# Designing a minibinder against the bL12 C-terminal domain

The target is the C-terminal domain of a large ribosomal subunit protein bL12 from Chloroflexota. In bacteria, this domain helps recruit translation factors to the ribosome. Its binding site poses a mixed problem: greasy side chains sit among many basic ones, with acidic residues scattered between them. A binder has to cover the hydrophobic part while matching charges around it.

Target sequence: MPTEAEFLALQSRVSELEDRLQFLYRRLGIDYADPGSDPALSSQFQDALRRGNKIEAIKIYRESTGVGLAEAKRAVDEIEVRLGH

Starting binder, 94 residues: GLSEEEAFELALLEEARFIKEEVGGDVGELSEEDVEEFARQMFRNYPGLSPEERMERMFELMAGDDAEEMSPERRARLLAEIRRIARRWRRRAQ

This is the structural model for those sequences.
């Protein structure tokens, strides 16, 4: 089982690779879904969760995604389950 | 009576319910369990803020973009109500 640190490092690496793909697709003129918009991968979001400040993590999620508070709350709850918090 | 700490926890809970009702929309979809969790989070976090500052911070965090999009008059009215909640619970703690 990966540790939390190993899981977050893998998420970060995946995000980096997706960003590089998006850059390449933009250079080629091809539409590509933006994987870097996942707020679960932002350092600010992850820092808030590590501090136990879930309400701040929810705020960051809302600001990044544009979803409402209730939807953001459900998403952050799911992320906490996946990360083992 | 209530301790000051207990009164503050209850003030945060009443404020969270008030924000849910007054902002409505997606915020209004929060369950009662969610509302209780927001109040607990505000109680536990931000130890460097006064009780009043934490209540105002909770309004900003819960309302999000809606707080910035509402009229200045509505925002001021809601904050005034939040301050009244704080004063009411503080009085009950004595």
């Amino acid at each position: 089982m990966p540790t939390e640190a190993e899981f977050l490092a893998l998420q970060s690496r995946v995000s980096e690779l997706e960003d590089r793909l998006q850059f390449l697709y933009r250079r080629l003129g091809i539409d590509y879904a933006d994987p870097g918009s996942d707020p679960a991968l932002s350092s600010q979001f992850q820092d808030a969760l590590r501090r136990g400040n879930k309400i701040e993590a929810i705020k960051i999620y809302r600001e990044s995604t544009g979803v409402g508070l209730a939807e953001a709350k459900r998403a952050v709850d799911e992320i906490e389950v996946r990360l083992g918090h | 009576g209530l301790s000051e700490e207990e009164a503050f926890e209850l003030a945060l809970l009443e404020e969270a319910r008030f924000i849910k009702e007054e902002v409505g929309g997606d915020v209004g979809e929060l369950s009662e369990e969610d509302v209780e969790e927001f109040a607990r989070q505000m109680f536990r976090n931000y130890p460097g803020l006064s009780p009043e500052e934490r209540m105002e911070r909770m309004f900003e965090l819960m309302a999000g973009d809606d707080a910035e999009e509402m009229s200045p008059e509505r925002r001021a009215r809601l904050l005034a109500e939040i301050r009244r909640i704080a004063r009411r619970w503080r009085r009950r703690a004595q």

On the target, I55, I58, L69 and A70 supply the hydrophobic surface. R51, K54, K59, R62 and K73 supply positive charge, and E56, E63, E71 and D77 negative charge. G52, N53 and G68 lie in loops.

The structures and binding effects described here were all computed, not measured, and whether any of these designs really binds is unknown. Each variant was built on the parent sequence, meaning the best design so far, which was replaced only when a variant was predicted to bind better.

## The 26–30 loop and helix 2

The first variant carried D to N at position 26, E to D at 29, Q to N at 41 and M to D at 62. In the parent sequence, D26 packed on the target's G68 and A70 and hydrogen-bonded to the backbone of L69 and A70. E29 only grazed A70, Q41 hydrogen-bonded to the backbone of K54 and packed on K54 and I55, and M62 packed on L69. It was this foursome that was evaluated, and the resulting binder was predicted to be looser than the parent. The model could not place it reliably, so no new contacts can be described. One likely contributor was D62, which set a charge against greasy L69.

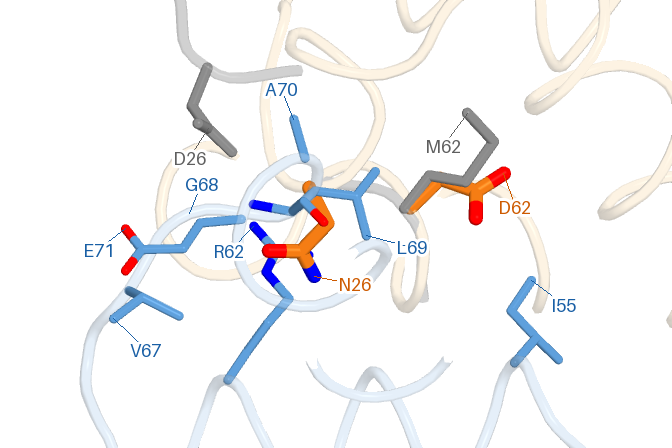
D26N and M62D on the binder (old side chains gray, new ones orange), laid onto the earlier pose beside target residues including G68, L69 and A70 (blue). These views use one predicted model apiece and draw its polar contacts as dashes; only those that persist from model to model count as bonds in the text.

The next variant combined E to I at position 29, E to I at 37, Q to E at 41 and Y to R at 46. Binder residue E37 packed on K54 and formed salt bridges with K54 and K73, close to the like charge of D77. Y46 hydrogen-bonded to E56. Together, the mutations probably impaired binding. The predicted pose was again too uncertain to read, but I37 could not have replaced E37's charge between two lysines.

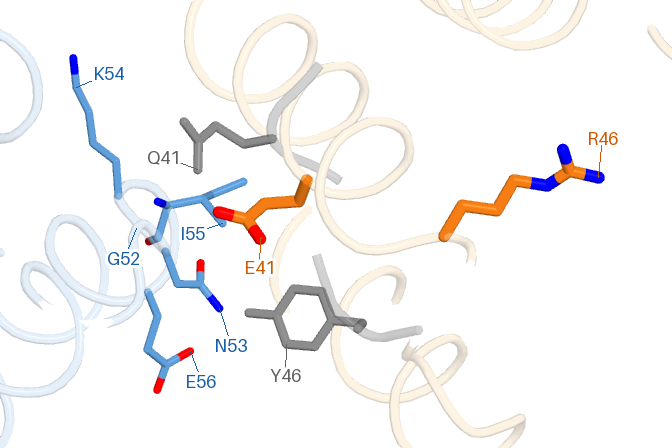
Q41E and Y46R laid onto the earlier pose, with target residues G52, N53, K54, I55 and E56.

Then came D to G at position 34, E to M at 37, F to Y at 38 and A to E at 63. D34 packed on K73 and formed a salt bridge with it, also near D77. F38 packed on I55, I58 and L69, while A63 made only slight contact with R62. As for this set, the binder was predicted to end up binding worse. No trustworthy contacts emerged. The loss of two acids facing K73 may have contributed.

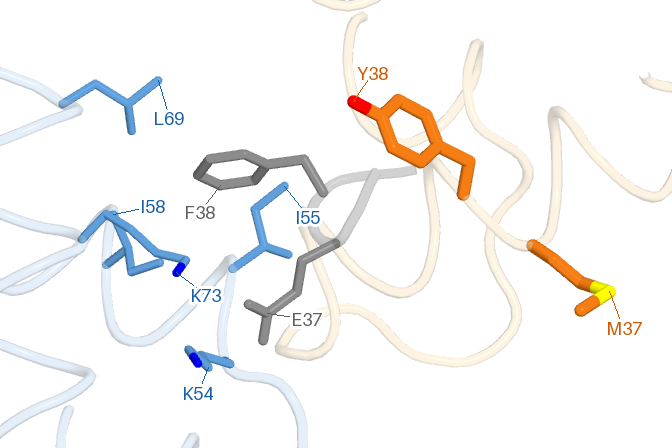
F38Y and E37M laid onto the earlier pose, with target residues K54, I55, I58, L69 and K73.

Another variant had D to F at position 34, E to Q at 37 and N to L at 45, where N45 had packed on the target's N53. Bottom line on the three mutations: poorer predicted binding. The new side chains could not be positioned with confidence. Q37 stayed polar but lost its charge, which suggests that polarity alone was not enough there.

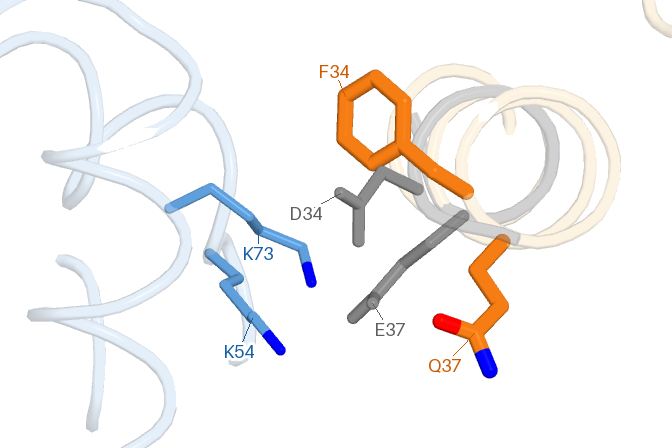
E37Q and D34F laid onto the earlier pose, with target residues K54 and K73.

## The hydrophobic centre and its rim

The next variant carried E to D at position 36, F to L at 38 and D to A at 66. Only F38 had steady contact with the target; E36 and D66 had none. Under these mutations, binding to the target was predicted to be far better, and this variant became the parent sequence. L38 now packed on K73, as did L30, and N45 hydrogen-bonded to the backbone of G52. Against that, D26 no longer packed on A70, V27 lost its packing on L69, and L61 lost a backbone hydrogen bond to R62. R57 also came near the like charge of K59. These mixed changes do not explain so large a gain, and no single mutation can be credited.

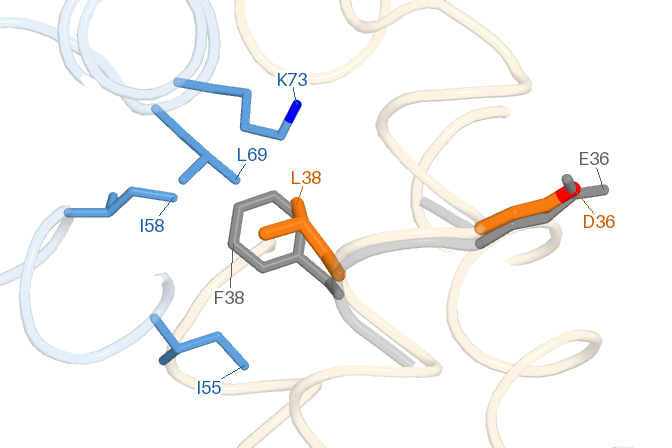
F38L and E36D, with target residues I55, I58, L69 and K73.

On this new parent, D to E at position 26, L to F at 30, E to L at 37 and N to H at 45 were tried together. L30 packed on L69, A70 and K73; D26 still packed on G68 and hydrogen-bonded to the backbone of L69. When it came to this combination, predicted binding got much worse. Its pose was unclear, though L37 again removed the negative charge near K54 and K73, a plausible part of the cost.

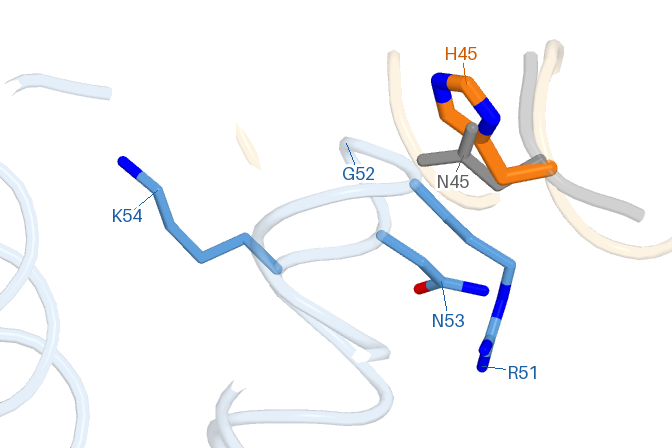
N45H laid onto the earlier pose, with target residues R51, G52, N53 and K54.

A smaller change paired L to V at position 30 with N to F at 45, touching the same L30 packing and the N45 hydrogen bond to G52's backbone. It was this pair that was evaluated, and the resulting binder was predicted to be far looser than the parent. Contacts could not be assigned. F45 has no polar group to replace the hydrogen bond, which may be part of the reason.

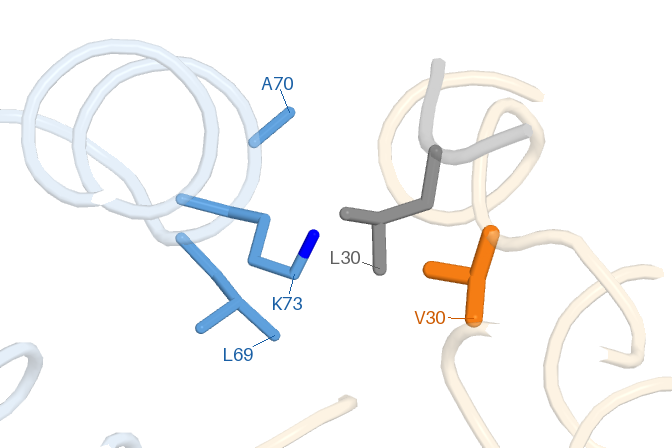
L30V laid onto the earlier pose, with target residues L69, A70 and K73.

D to W at position 26 and Q to M at 41 came next, both at residues that hydrogen-bonded to the target's backbone. The two mutations probably impaired binding severely. The model gave no dependable arrangement, but both replacements were mostly hydrophobic, and those hydrogen bonds were probably lost.

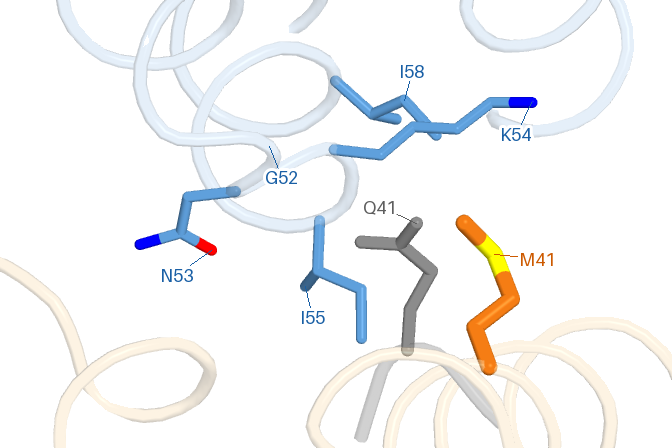
Q41M, with target residues G52, N53, K54, I55 and I58.

## Helix 3 and the loop at Y46

This variant joined E to K at position 29, D to E at 34, Y to W at 46 and D to L at 65. E29 lightly touched A70 and R74, Y46 packed on I55, and D65 formed a salt bridge with R62. As for these four, the binder was predicted to end up binding far worse. How it would sit on the target remained unresolved. K29 would have brought positive charge towards the target's R74, a possible source of repulsion.

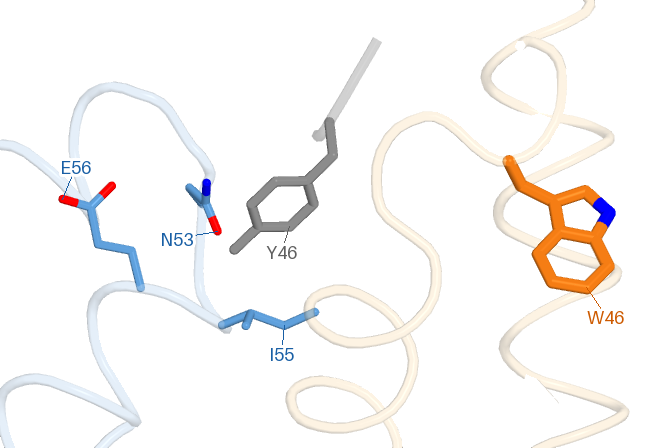
Y46W laid onto the earlier pose, with target residues N53, I55 and E56.

In helix 3, R to Y at position 57 was combined with L to F at 61. R57 sat near the like charge of K59, and L61 packed on I55. Bottom line on the pair: improved predicted binding, and a new parent sequence. Y57 hydrogen-bonded to E56, F61 packed on I55, I58 and L69, and Y46 gained a hydrogen bond to N53, while D65 lost its salt bridge with R62. The larger aromatic ring at 61 probably helped cover the greasy surface, though the two mutations were not separated.

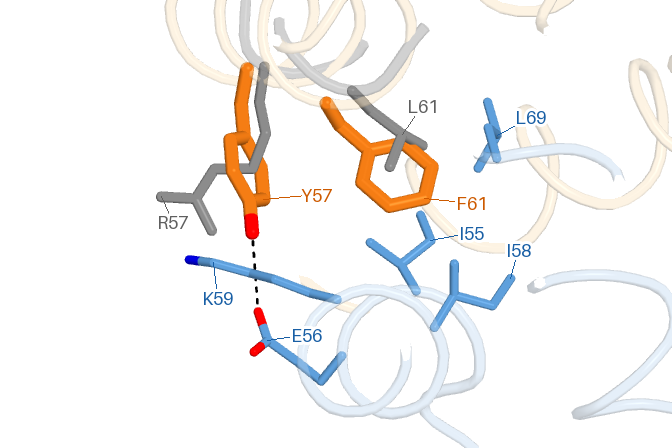
L61F and R57Y, with target residues I55, E56, I58, K59 and L69.

D to S at position 34, E to P at 37, Y to H at 46 and Y to H at 57 followed, altering both acids near K73 and both tyrosines that hydrogen-bonded to the target. Under these mutations, binding was predicted to be far worse. No contacts could be read with confidence, but neither S34 nor P37 could supply the missing negative charge.

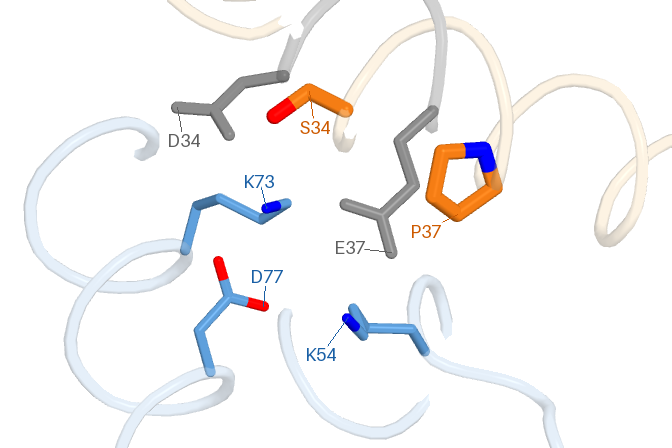
E37P and D34S laid onto the earlier pose, with target residues K54, K73 and D77.

The next pair was L to Y at position 38 and F to S at 61. L38 made light contact with I55, I58, L69 and K73, and F61 packed on I55, I58 and L69. When it came to these two, predicted binding got much worse. Y38 packed on I55, V27 regained its packing on L69, and S61 kept only a backbone hydrogen bond to R62. Serine is small and polar, so it probably left hydrophobic surface uncovered.

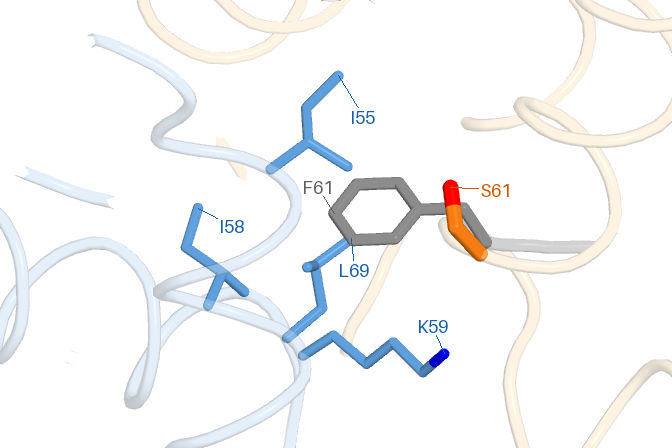
F61S, with target residues I55, I58, K59 and L69.

## The polar edges of helices 2 and 3

One variant combined F to A at position 8, Q to N at 41, M to A at 55 and G to R at 64. Only Q41 touched the target steadily, through the backbone of K54 and packing on K54 and I55. It was this set that was evaluated, and the resulting binder was predicted to be tighter than the parent, which it replaced. N41 kept its packing and hydrogen-bonded to the backbone of G52, K54 and I55. L38 now packed on I55, Y46 on N53, and Y57 hydrogen-bonded to K59, although R64 approached the like charge of R62. The extra hydrogen bonding by N41 may have helped, but its share is unknown.

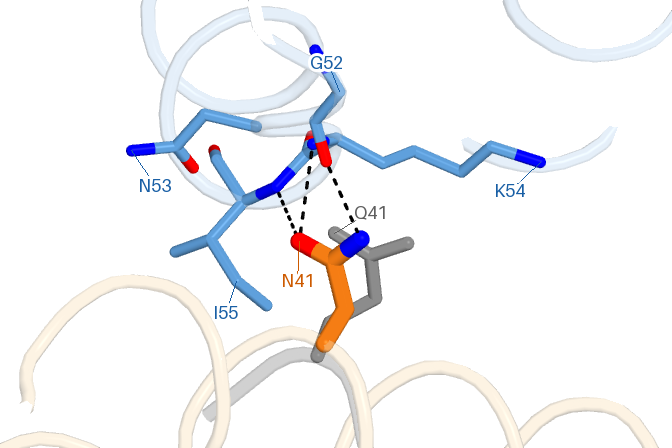
Q41N, with target residues G52, N53, K54 and I55.

D to E at position 34 was then paired with Y to Q at 57, testing the salt bridge to K73 and the hydrogen bond to K59. The pair probably made little or no difference to binding, and the parent sequence was kept. E34 still packed on K73 but formed its salt bridge with R74, while Q57 made only slight contact with K59. Keeping the negative charge at 34 may explain the small effect.

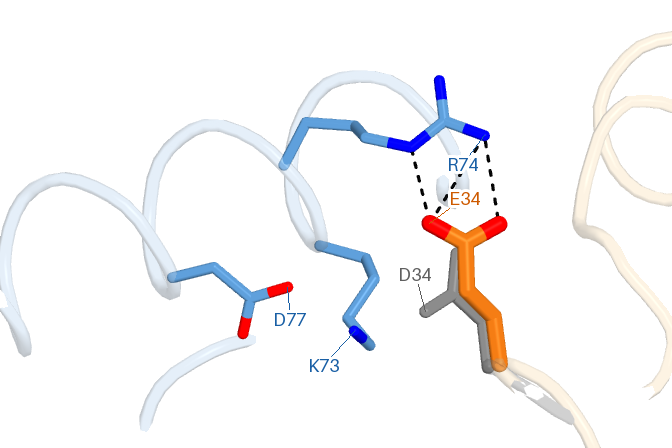
D34E, with target residues K73, R74 and D77.

## Back to the 26–30 loop

L to E at position 30 was tested with Y to K at 57. L30 packed on L69, A70 and K73, and Y57 hydrogen-bonded to K59. As for this pair, the binder was predicted to end up binding far worse. The interface could not be modelled reliably, but E30 placed a charge where a greasy side chain had met L69 and A70.

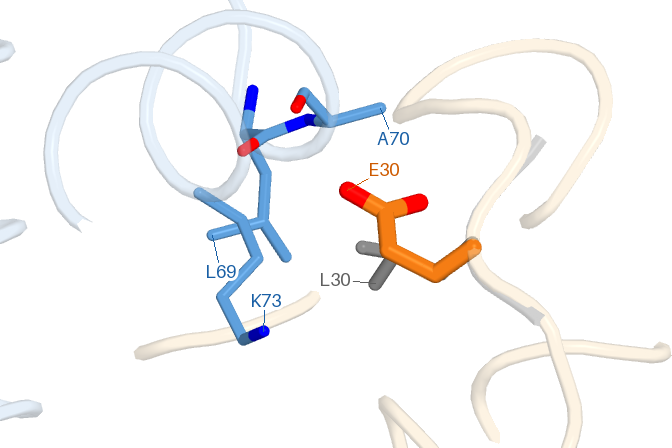
L30E laid onto the earlier pose, with target residues L69, A70 and K73.

D to E at position 26 was joined by Y to W at 46. D26 once more packed on both G68 and A70 and hydrogen-bonded to the backbone of L69 and A70; Y46 hydrogen-bonded to N53 and packed on N53 and I55. Bottom line on the two: much poorer predicted binding. New contacts stayed undetermined. E26 kept the charge but was longer, so size may matter there.

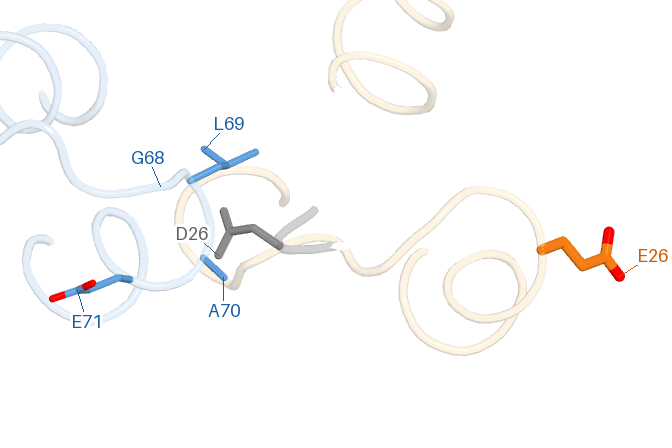
D26E laid onto the earlier pose, with target residues G68, L69, A70 and E71.

Another variant took D to E at position 26, E to W at 29, L to P at 30 and L to V at 38. L38 packed on I55 and K73, and E29 just brushed A70. Under these mutations, binding was predicted to be far worse. The pose gave no reliable detail; P30 and V38 are both smaller than leucine and may have covered less of the greasy surface.

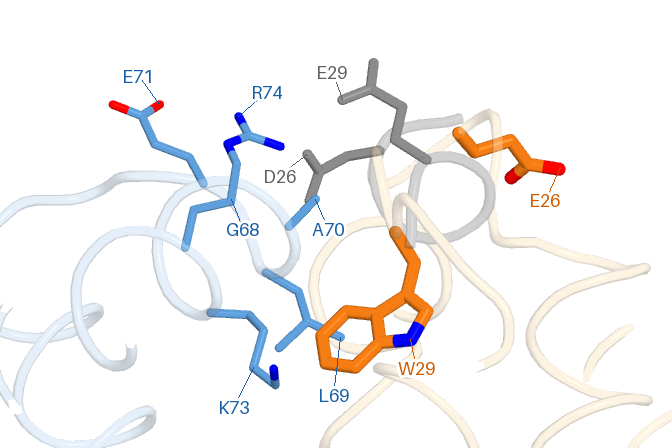
D26E and E29W laid onto the earlier pose, with target residues G68, L69, A70, E71, K73 and R74.

## The best design

The overall best was the variant that brought in A8, N41, A55 and R64, on top of the earlier D36, L38, A66, Y57 and F61. It was predicted to bind far better than the starting binder.

Final binder: GLSEEEAAELALLEEARFIKEEVGGDVGELSEEDVDELARNMFRNYPGLSPEERAEYMFEFMARDAAEEMSPERRARLLAEIRRIARRWRRRAQ

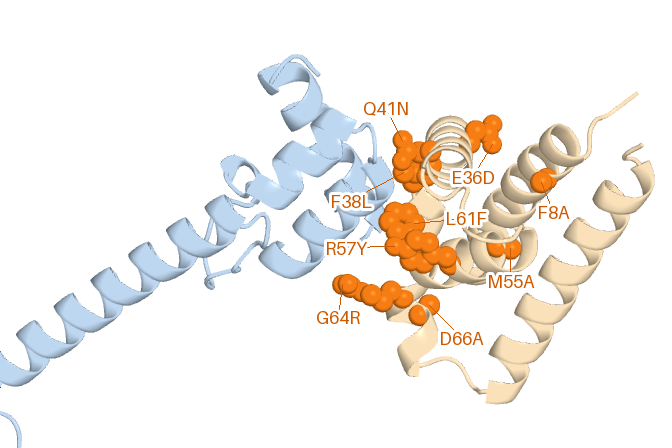
The whole final complex, with the target pale blue, the binder pale orange, and side chains that differ from the start shown as orange spheres.

## What this target wants from a binder

The predictions favor a greasy centre ringed by acids and hydrogen-bonding side chains. In the centre, leucine at 30 and 38 and a large aromatic at 61 suit I55, I58 and L69. M62 adds packing on L69, and the one charge tried there came in a worse variant.

Around the rim, E37 faces K54 and K73, and every neutral replacement appeared in a worse variant. Position 34 also seems to want an acid: aspartate is the safer choice, since glutamate held level in one combination but also appeared in a failed one. D26 looks demanding, as neither asparagine, glutamate nor tryptophan appeared in a better variant.

Small polar side chains suit the backbone near G52 and K54: asparagine at 45, and asparagine or glutamine at 41. Tyrosine is favored at 46. Position 57 looks more flexible, with tyrosine and glutamine giving similar predictions in one pairing.

What to avoid is charge against L69 and A70, loss of the acids facing the lysines, and added positive charge near K59 or R74. Most mutations were tested in groups, so these are leanings rather than rules, and single changes would be the way to separate them.